Nanobody variants against an actinomycete ribonuclease P protein

The starting design is a nanobody that sits against a largely helical face of its target, the protein component of ribonuclease P from Actinomycetes. All structures and outcomes here are computed predictions, not experimental measurements.

Target sequence: MLPTRHRMRTSAHFSTTVRSGARGGRRNVVVSVRLSTGAPSRVGFVVSKAVGNAVTRNKVKRRLRELSAETVRERPEGMDLVVRALPPAATAPWDELARDYRSAVATAVRRCA

Starting nanobody: EVQLVESGGGVVQPGGSLRLSCAASGFNIDIFIWYWYRQAAGIERELIARIKRSGSTYYVDSVKGRFTISRDNSENTMYLQMNSLRAEDTGLYYCAALGVDLETLRVKTYWGQGTLVTVSS

Here is the predicted structure of the unmutated complex.
């Protein structure tokens, strides 16, 4: 479970991360990453109605929250992420979603350096 | 697992110089950003310098002009040249690295164990 201190809350924070960060994309997800100093890492999720109904969107968001908890455990400070689900995520097997998430994050972080 | 090993710490007089090194063991890692932190007694660890793969650097104000961070990507090694050392530079110096484990594709921060720098007359 992603702790409250690691959850992105404001639209300004989402916007800054997407506009100023670097992006990595795969079939099921797009991840934007912005690196900073001294602040807790924070994760925001974007799961639009294009992904599915409310039950489907909540399932996808819960899965991405579990994957991102790993990311912030490994780097608890200085990394802001916005994780956008793409429509294929609605039916993706767990292993496919996890690989896409990890690959997208690595690509985005590499582009920050 | 990849480990970071610092070296080059020691005792030096005020005004002196030291060169710290940090080497990553293993080759299944792609390091994006290297960091140097220091920790004085009774104080929280502070970031003092970092260098990106691009060569872009950052220094905390207290070390600007005196310390120079550099990296050698072919040797997976980072250095900190410390000149004009002062008593307040005394502390444990830690290297850290942000990278990706090439087997698992997981991004993580790696930490060294620290090397002691003592500046005293």
């Amino acid at each position: 479970m992603l702790p409250t201190r690691h959850r992105m809350r404001t639209s300004a924070h989402f916007s800054t991360t997407v506009r100023s960060g670097a992006r990595g994309g795969r079939r099921n997800v797009v991840v934007s990453v912005r690196l900073s100093t001294g602040a807790p890492s924070r994760v925001g999720f974007v799961v639009s109605k294009a992904v599915g109904n409310a039950v489907t969107r909540n399932k996808v968001k819960r899965r991405l929250r579990e994957l991102s908890a790993e990311t912030v455990r490994e780097r608890p400070e200085g990394m802001d992420l916005v994780v956008r689900a793409l429509p294929p995520a609605a039916t993706a097997p767990w292993d496919e979603l996890a690989r896409d998430y990890r690959s997208a994050v690595a690509t985005a972080v590499r582009r920050c350096a | 697992e990849v480990q970071l090993v610092e070296s080059g710490g020691g005792v030096v007089q005020p005004g002196g110089s030291l060169r710290l090194s940090c080497a990553a063991s293993g080759f299944n890692i792609d390091i994006f950003i290297w960091y140097w932190y220091r920790q004085a007694a009774g104080i929280e660890r502070e970031l003092i310098a970092r260098i990106k793969r691009s060569g872009s650097t950052y220094y905390v104000d207290s070390v600007k002009g005196r310390f120079t961070i550099s990296r050698d990507n072919s040797e997976n090694t980072m250095y900190l040249q410390m000149n004009s050392l002062r008593a307040e530079d005394t502390g444990l110096y830690y290297c850290a690295a942000l990278g990706v484990d090439l087997e698992t594709l997981r991004v993580k921060t790696y930490w060294g164990q620290g090397t002691l720098v003592t500046v005293s007359s």

Numbering is sequential along each chain, with no antibody scheme, and residues belong to the binder unless marked as the target's. In CDR3, Leu98 and Val107 cover a hydrophobic patch around target Val109, while Arg106 and Lys108 pair with target Glu70 and Glu74. CDR1 reaches target Arg75 and Arg110, and CDR2 holds the end of the target chain at Cys112 and Ala113. This is the first working design, the baseline for substitutions until another outranks it.

With p.Asp30Ser in CDR1, predicted affinity is essentially unchanged. Aspartate forms a salt bridge with target Arg110, whereas serine finds no lasting partner. The bridge appears dispensable, but the working design keeps Asp30.

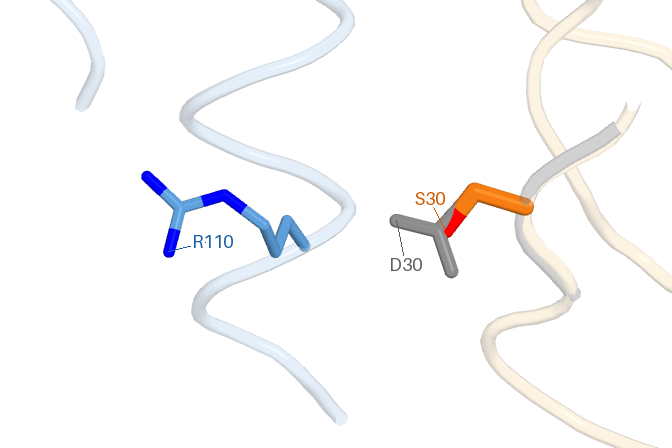
The p.Asp30Ser site beside target Arg110, with the old side chain gray, the new one orange and the target blue. Throughout, dashed lines are the polar contacts of just the one model drawn; some don't hold up in repeat predictions, and the text doesn't count them.

The CDR1 pair p.Phe32Trp and p.Ile33Met ranks far lower. Phe32 lies against target Val109 and Arg110, and Ile33 against target Ala113. The variant cannot be placed reliably, so crowding by the larger ring or longer chain is only a possibility.

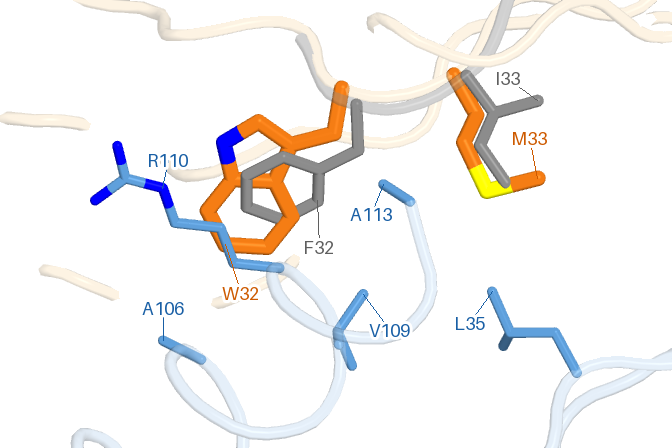
Substitutions p.Phe32Trp and p.Ile33Met near target Val109, Arg110 and Ala113.

Combining p.Tyr35Trp in CDR1 with p.Lys108Tyr in CDR3 makes predicted affinity fall steeply. Tyr35 hydrogen bonds to target Arg75, and Lys108 bridges to target Glu74. No dependable complex emerges, but removing both the hydroxyl and the positive charge plausibly undermines these polar contacts.

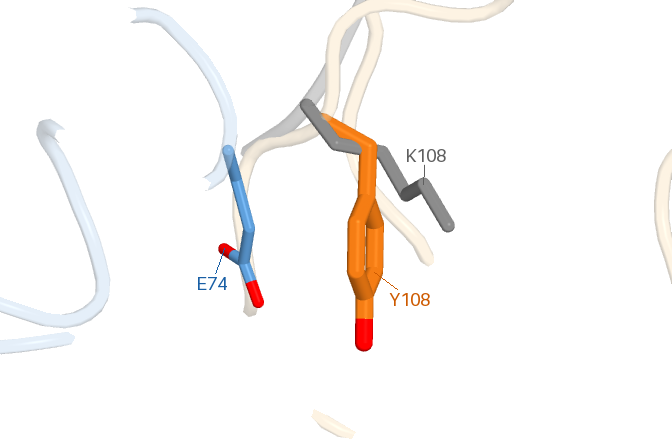
The p.Lys108Tyr site with target Glu74.

A design carrying p.Leu98Val and p.Arg106Asn in CDR3 ranks far lower. Leu98 touches target Leu35, Arg75 and Val109, while Arg106 pairs with target Glu70 and rests against target Arg102. Both replacements are shorter and may lack the reach, though their placement is uncertain.

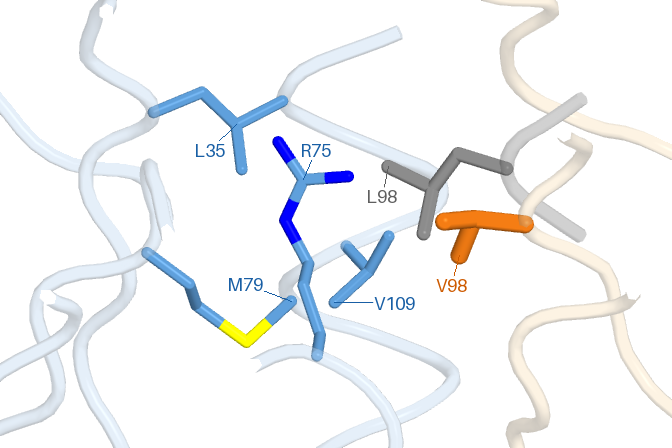
Substitution p.Leu98Val among target Leu35, Arg75, Met79 and Val109.

For p.Phe32Tyr in CDR1 with p.Thr109Arg in CDR3, predicted affinity falls sharply. The first adds a hydroxyl to the ring beside target Val109 and Arg110. The second replaces a threonine that hydrogen bonds to target Arg75 and, backbone to backbone, to target Glu74. Repulsion from target Arg75 is plausible, but there is no trustworthy structure to check.

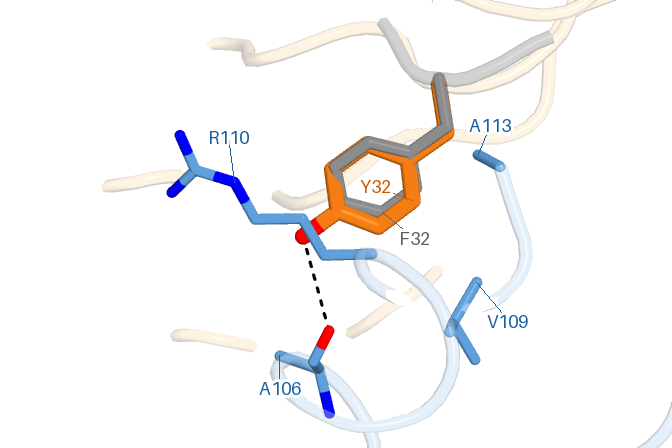
The p.Phe32Tyr site near target Ala106, Val109, Arg110 and Ala113.

Together, p.Asp30Asn and p.Lys108Thr rank lower. Asn30 loses the salt bridge to target Arg110, and Thr108 still touches target Glu74 but cannot pair with its charge. Since serine is tolerated at position 30, the lost lysine is the likelier cause, though it is not tested alone.

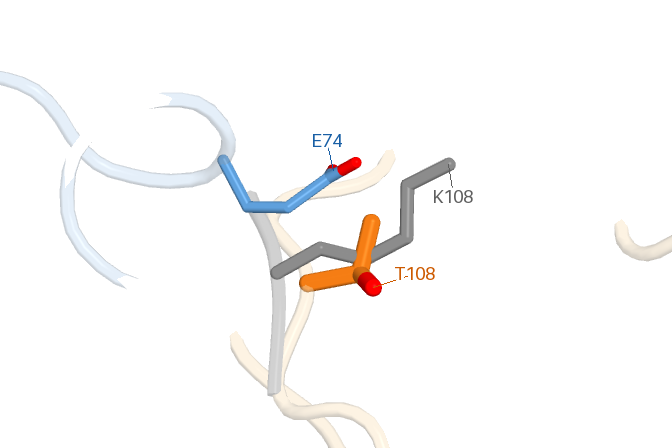
Substitution p.Lys108Thr beside target Glu74.

When p.Phe32Tyr comes with p.Thr109Tyr, predicted affinity falls. Tyr32 keeps the phenylalanine's contacts and adds target Ala113. Tyr109 retains a backbone hydrogen bond to target Glu74 but leans against target Arg75 instead of bonding to it, and Arg106 loses its packing against target Glu70. These losses may outweigh the added contact.

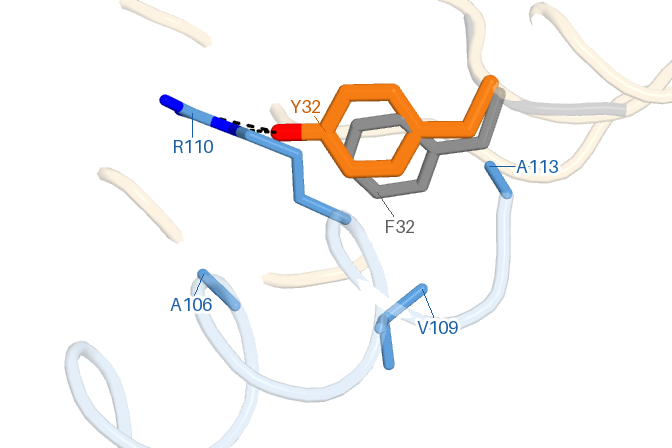
Substitution p.Phe32Tyr with target Ala106, Val109, Arg110 and Ala113.

The design with p.Arg53Ala in CDR2 and p.Leu105Trp in CDR3 ranks lower. Ala53 removes a positive charge near target Arg110 and grazes target Ala113. Trp105 settles against target Ala106, which leucine only skims. Both changes look helpful, so the contacts do not explain the result.

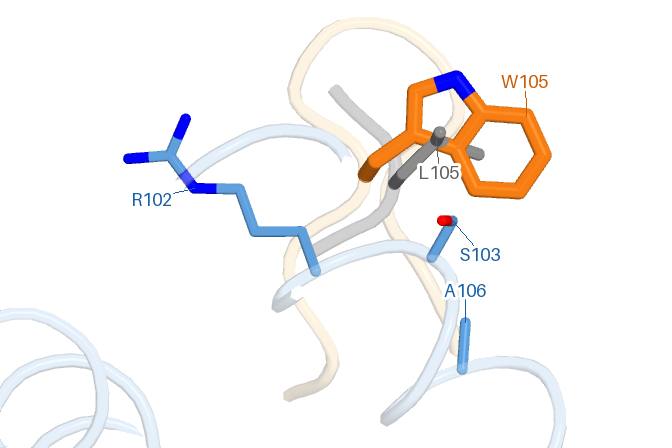
The p.Leu105Trp site near target Arg102, Ser103 and Ala106.

With p.Leu98Trp and p.Arg106Asp, predicted affinity falls a long way, and the binding arrangement is unresolved. Tryptophan may overfill the leucine's space between target Leu35, Arg75 and Val109, while aspartate could repel target Glu70, the arginine's former partner.

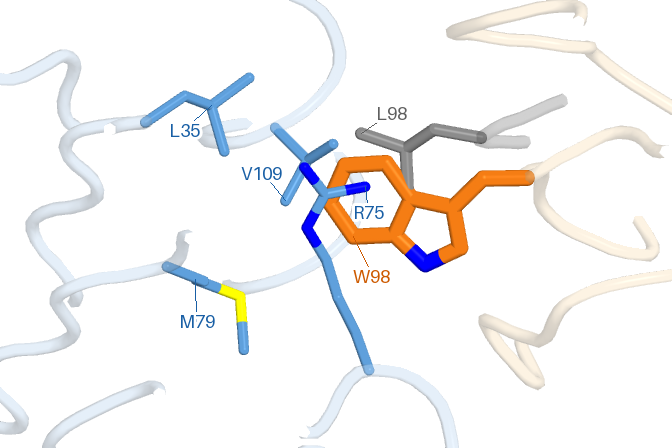
Substitution p.Leu98Trp among target Leu35, Arg75, Met79 and Val109.

On its own, p.Val107Leu in CDR3 ranks higher and becomes the working design. Valine contacts target Val105, Ala106 and Val109; leucine keeps the last and reaches target Met79, suggesting that its extra length better spans the hydrophobic patch. The surroundings adjust too. Framework Tyr37 gains a hydrogen bond to target Arg75 as Tyr35 trades its own for packing, and Tyr58 meets target Thr37. Leu98 and Arg106 lose their packing against target Leu35 and Glu70, respectively.

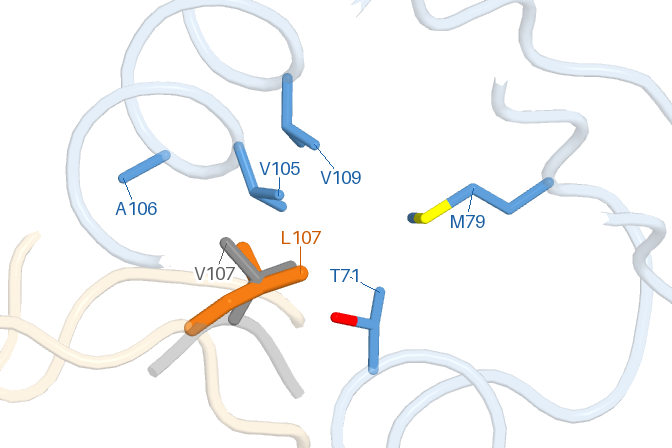
Substitution p.Val107Leu among target Thr71, Met79, Val105, Ala106 and Val109.

On adding p.Ile33Val and p.Leu105Asp, predicted affinity rises, and both join the working design. Position 33 only brushes target Leu35 and Ala113 before and after, while Lys52 gains contact with target Leu35. Asp105 lies at the fringe of target Arg102 and Ala106. Its charge may suit that arginine, but no salt bridge appears, and neither substitution can take sole credit.

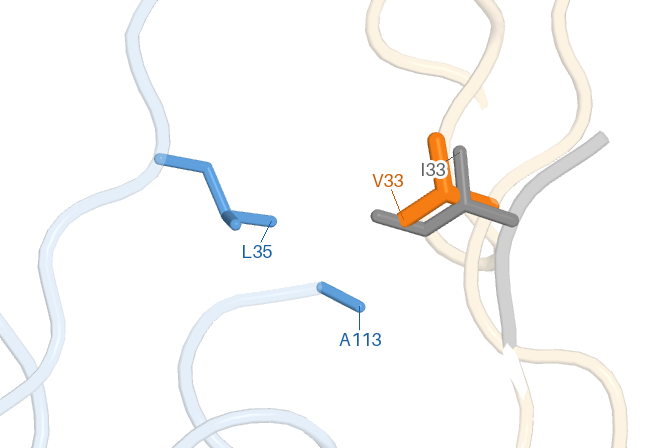
The p.Ile33Val site with target Leu35 and Ala113.

Pairing p.Leu107Val with p.Thr109Ser gives a design that ranks lower. Serine preserves the threonine's hydrogen bonds with target Glu74, while valine gives up target Met79 for target Val105 and Ala106. Among other shifts, Tyr37 loses a hydrogen bond to target Glu77 and Asp105 gains one to target Ser103. The result fits the earlier preference for Leu107, which stays.

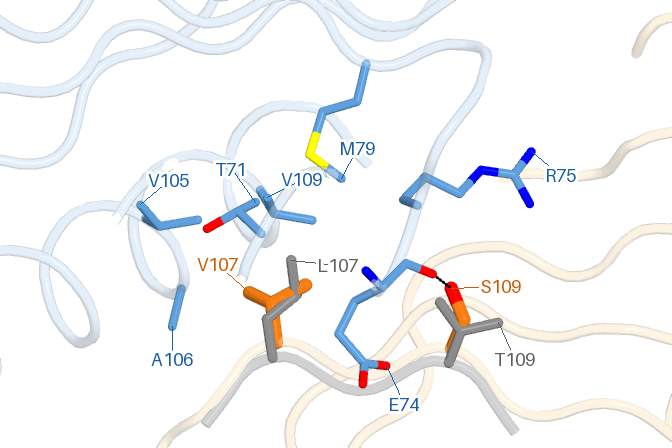
Substitutions p.Leu107Val and p.Thr109Ser near target Glu74, Arg75, Met79 and Val109.

With p.Arg53Lys and p.Leu98Val, predicted affinity falls heavily. Lys53 rests on target Ala113, which arginine only grazes. Leu98 contacts target Met79 in the working design, whereas valine meets target Arg75 instead. Hydrogen bonds from Tyr37 to target Arg75 and from Lys52 to the target Cys112 backbone vanish, suggesting a wider loosening.

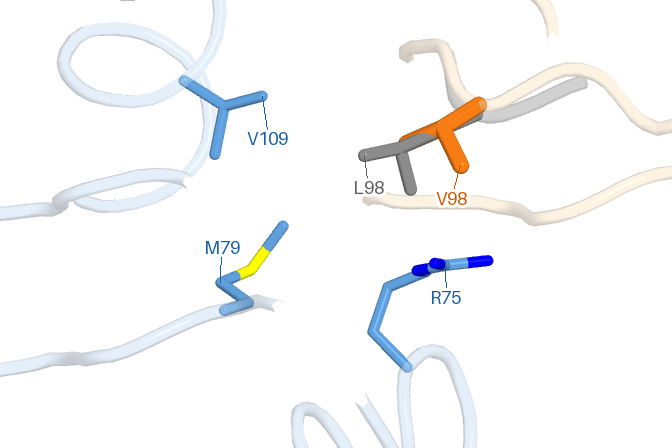
The p.Leu98Val site with target Arg75, Met79 and Val109.

The combination of p.Lys52Asn in CDR2 and p.Leu107Pro ranks far lower. Lys52 touches target Leu35 and Ala113 and bonds to the target Cys112 backbone, while Leu107 covers target Met79 and Val109. Asparagine may be too short and proline may distort CDR3, but the modelled complex is too uncertain to tell.

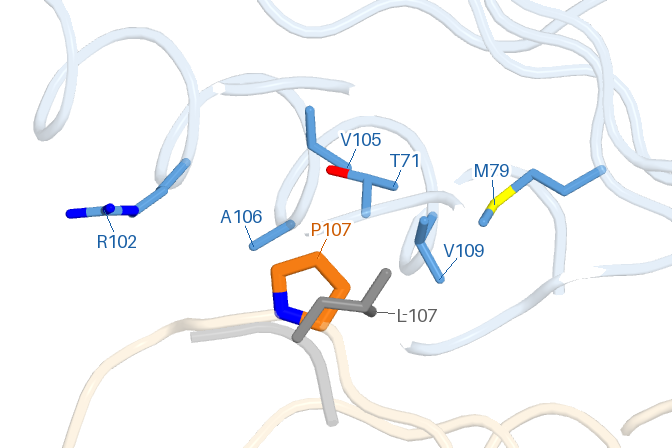
Substitution p.Leu107Pro near target Met79, Val105, Ala106 and Val109.

After p.Lys108Arg and p.Thr109Gly, predicted affinity rises, and the working design takes both. Arginine maintains the salt bridge with target Glu74. Glycine loses the threonine's side-chain hydrogen bond to that residue but keeps the one from its own backbone. Tyr37 now lies against target Glu77, and Arg50 bonds to the target Ser36 backbone. The pair may let the nanobody seat more closely.

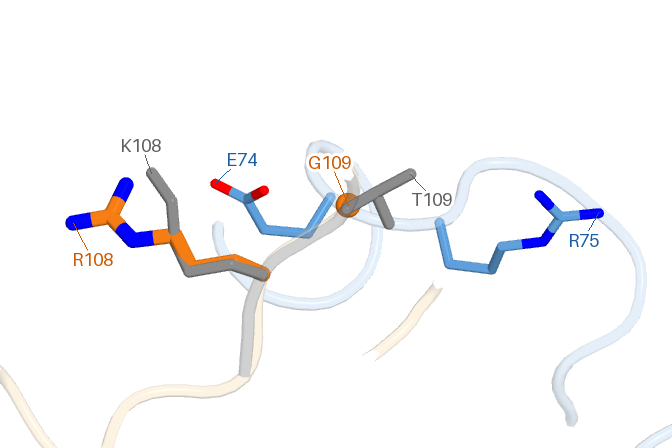
Substitutions p.Lys108Arg and p.Thr109Gly beside target Glu74 and Arg75.

A design with p.Arg50Gly in CDR2 and p.Arg106Ala ranks far lower. Arg50's bond to the target Ser36 backbone and Arg106's contact with target Arg102 disappear without replacement, and Leu107 leaves target Met79. Any relief of repulsion near target Arg102 seems too small to compensate.

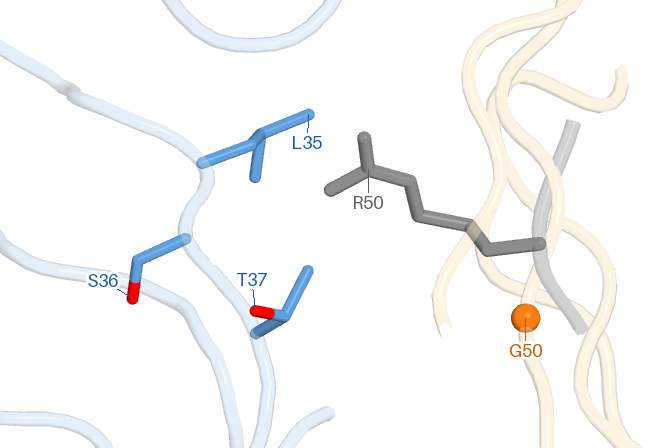
The p.Arg50Gly site near target Leu35, Ser36 and Thr37.

With p.Ser54Asn in CDR2, predicted affinity holds about level. Either residue bonds backbone to backbone with target Ala113, and asparagine's extra contact there appears to add little. Ser54 stays.

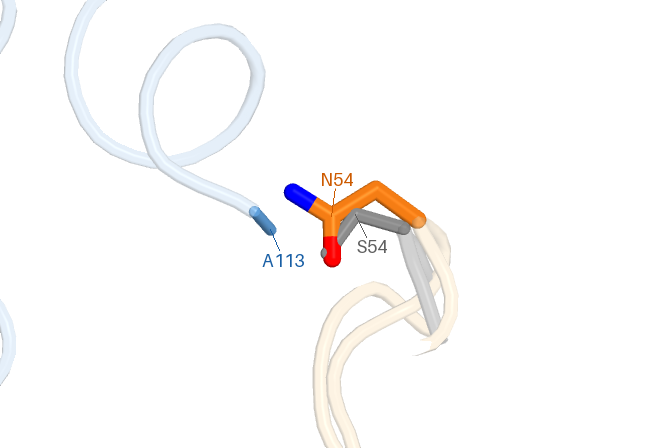
Substitution p.Ser54Asn beside target Ala113.

The best design overall carries p.Ile33Val, p.Leu105Asp, p.Val107Leu, p.Lys108Arg and p.Thr109Gly. It ranks far higher than the start, and its interface is predicted with confidence.

Final nanobody: EVQLVESGGGVVQPGGSLRLSCAASGFNIDIFVWYWYRQAAGIERELIARIKRSGSTYYVDSVKGRFTISRDNSENTMYLQMNSLRAEDTGLYYCAALGVDLETDRLRGYWGQGTLVTVSS

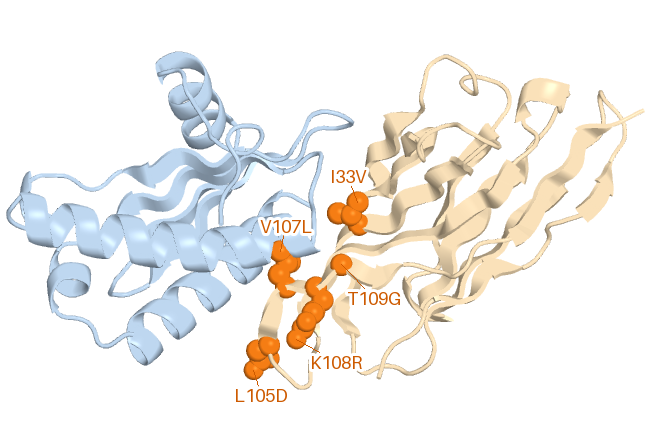
The whole final complex, with the target pale blue, the binder pale orange and side chains that differ from the start as orange spheres.

Against this target, the predictions favor hydrophobic cover over target Met79 and Val109, supplied by Leu107, Leu98 and Phe32. Leucine over valine at 107 is the one gain isolated by a single substitution; the other preferences are inferred from pairs and contacts. Around this core they favor a positive side chain at 108 for target Glu74, tyrosines at 35 and 37 for target Arg75, and long basic residues at 50, 52 and 106. A small residue suits 109, where the backbone does the bonding, and Val33 with Asp105 suits the rim. Positions 30 and 54 tolerate serine and asparagine, respectively.

The predictions disfavor designs that shrink or enlarge Leu98, shorten Arg106, remove the charge at 108, put proline at 107, or add bulk at 32, 35 or 109.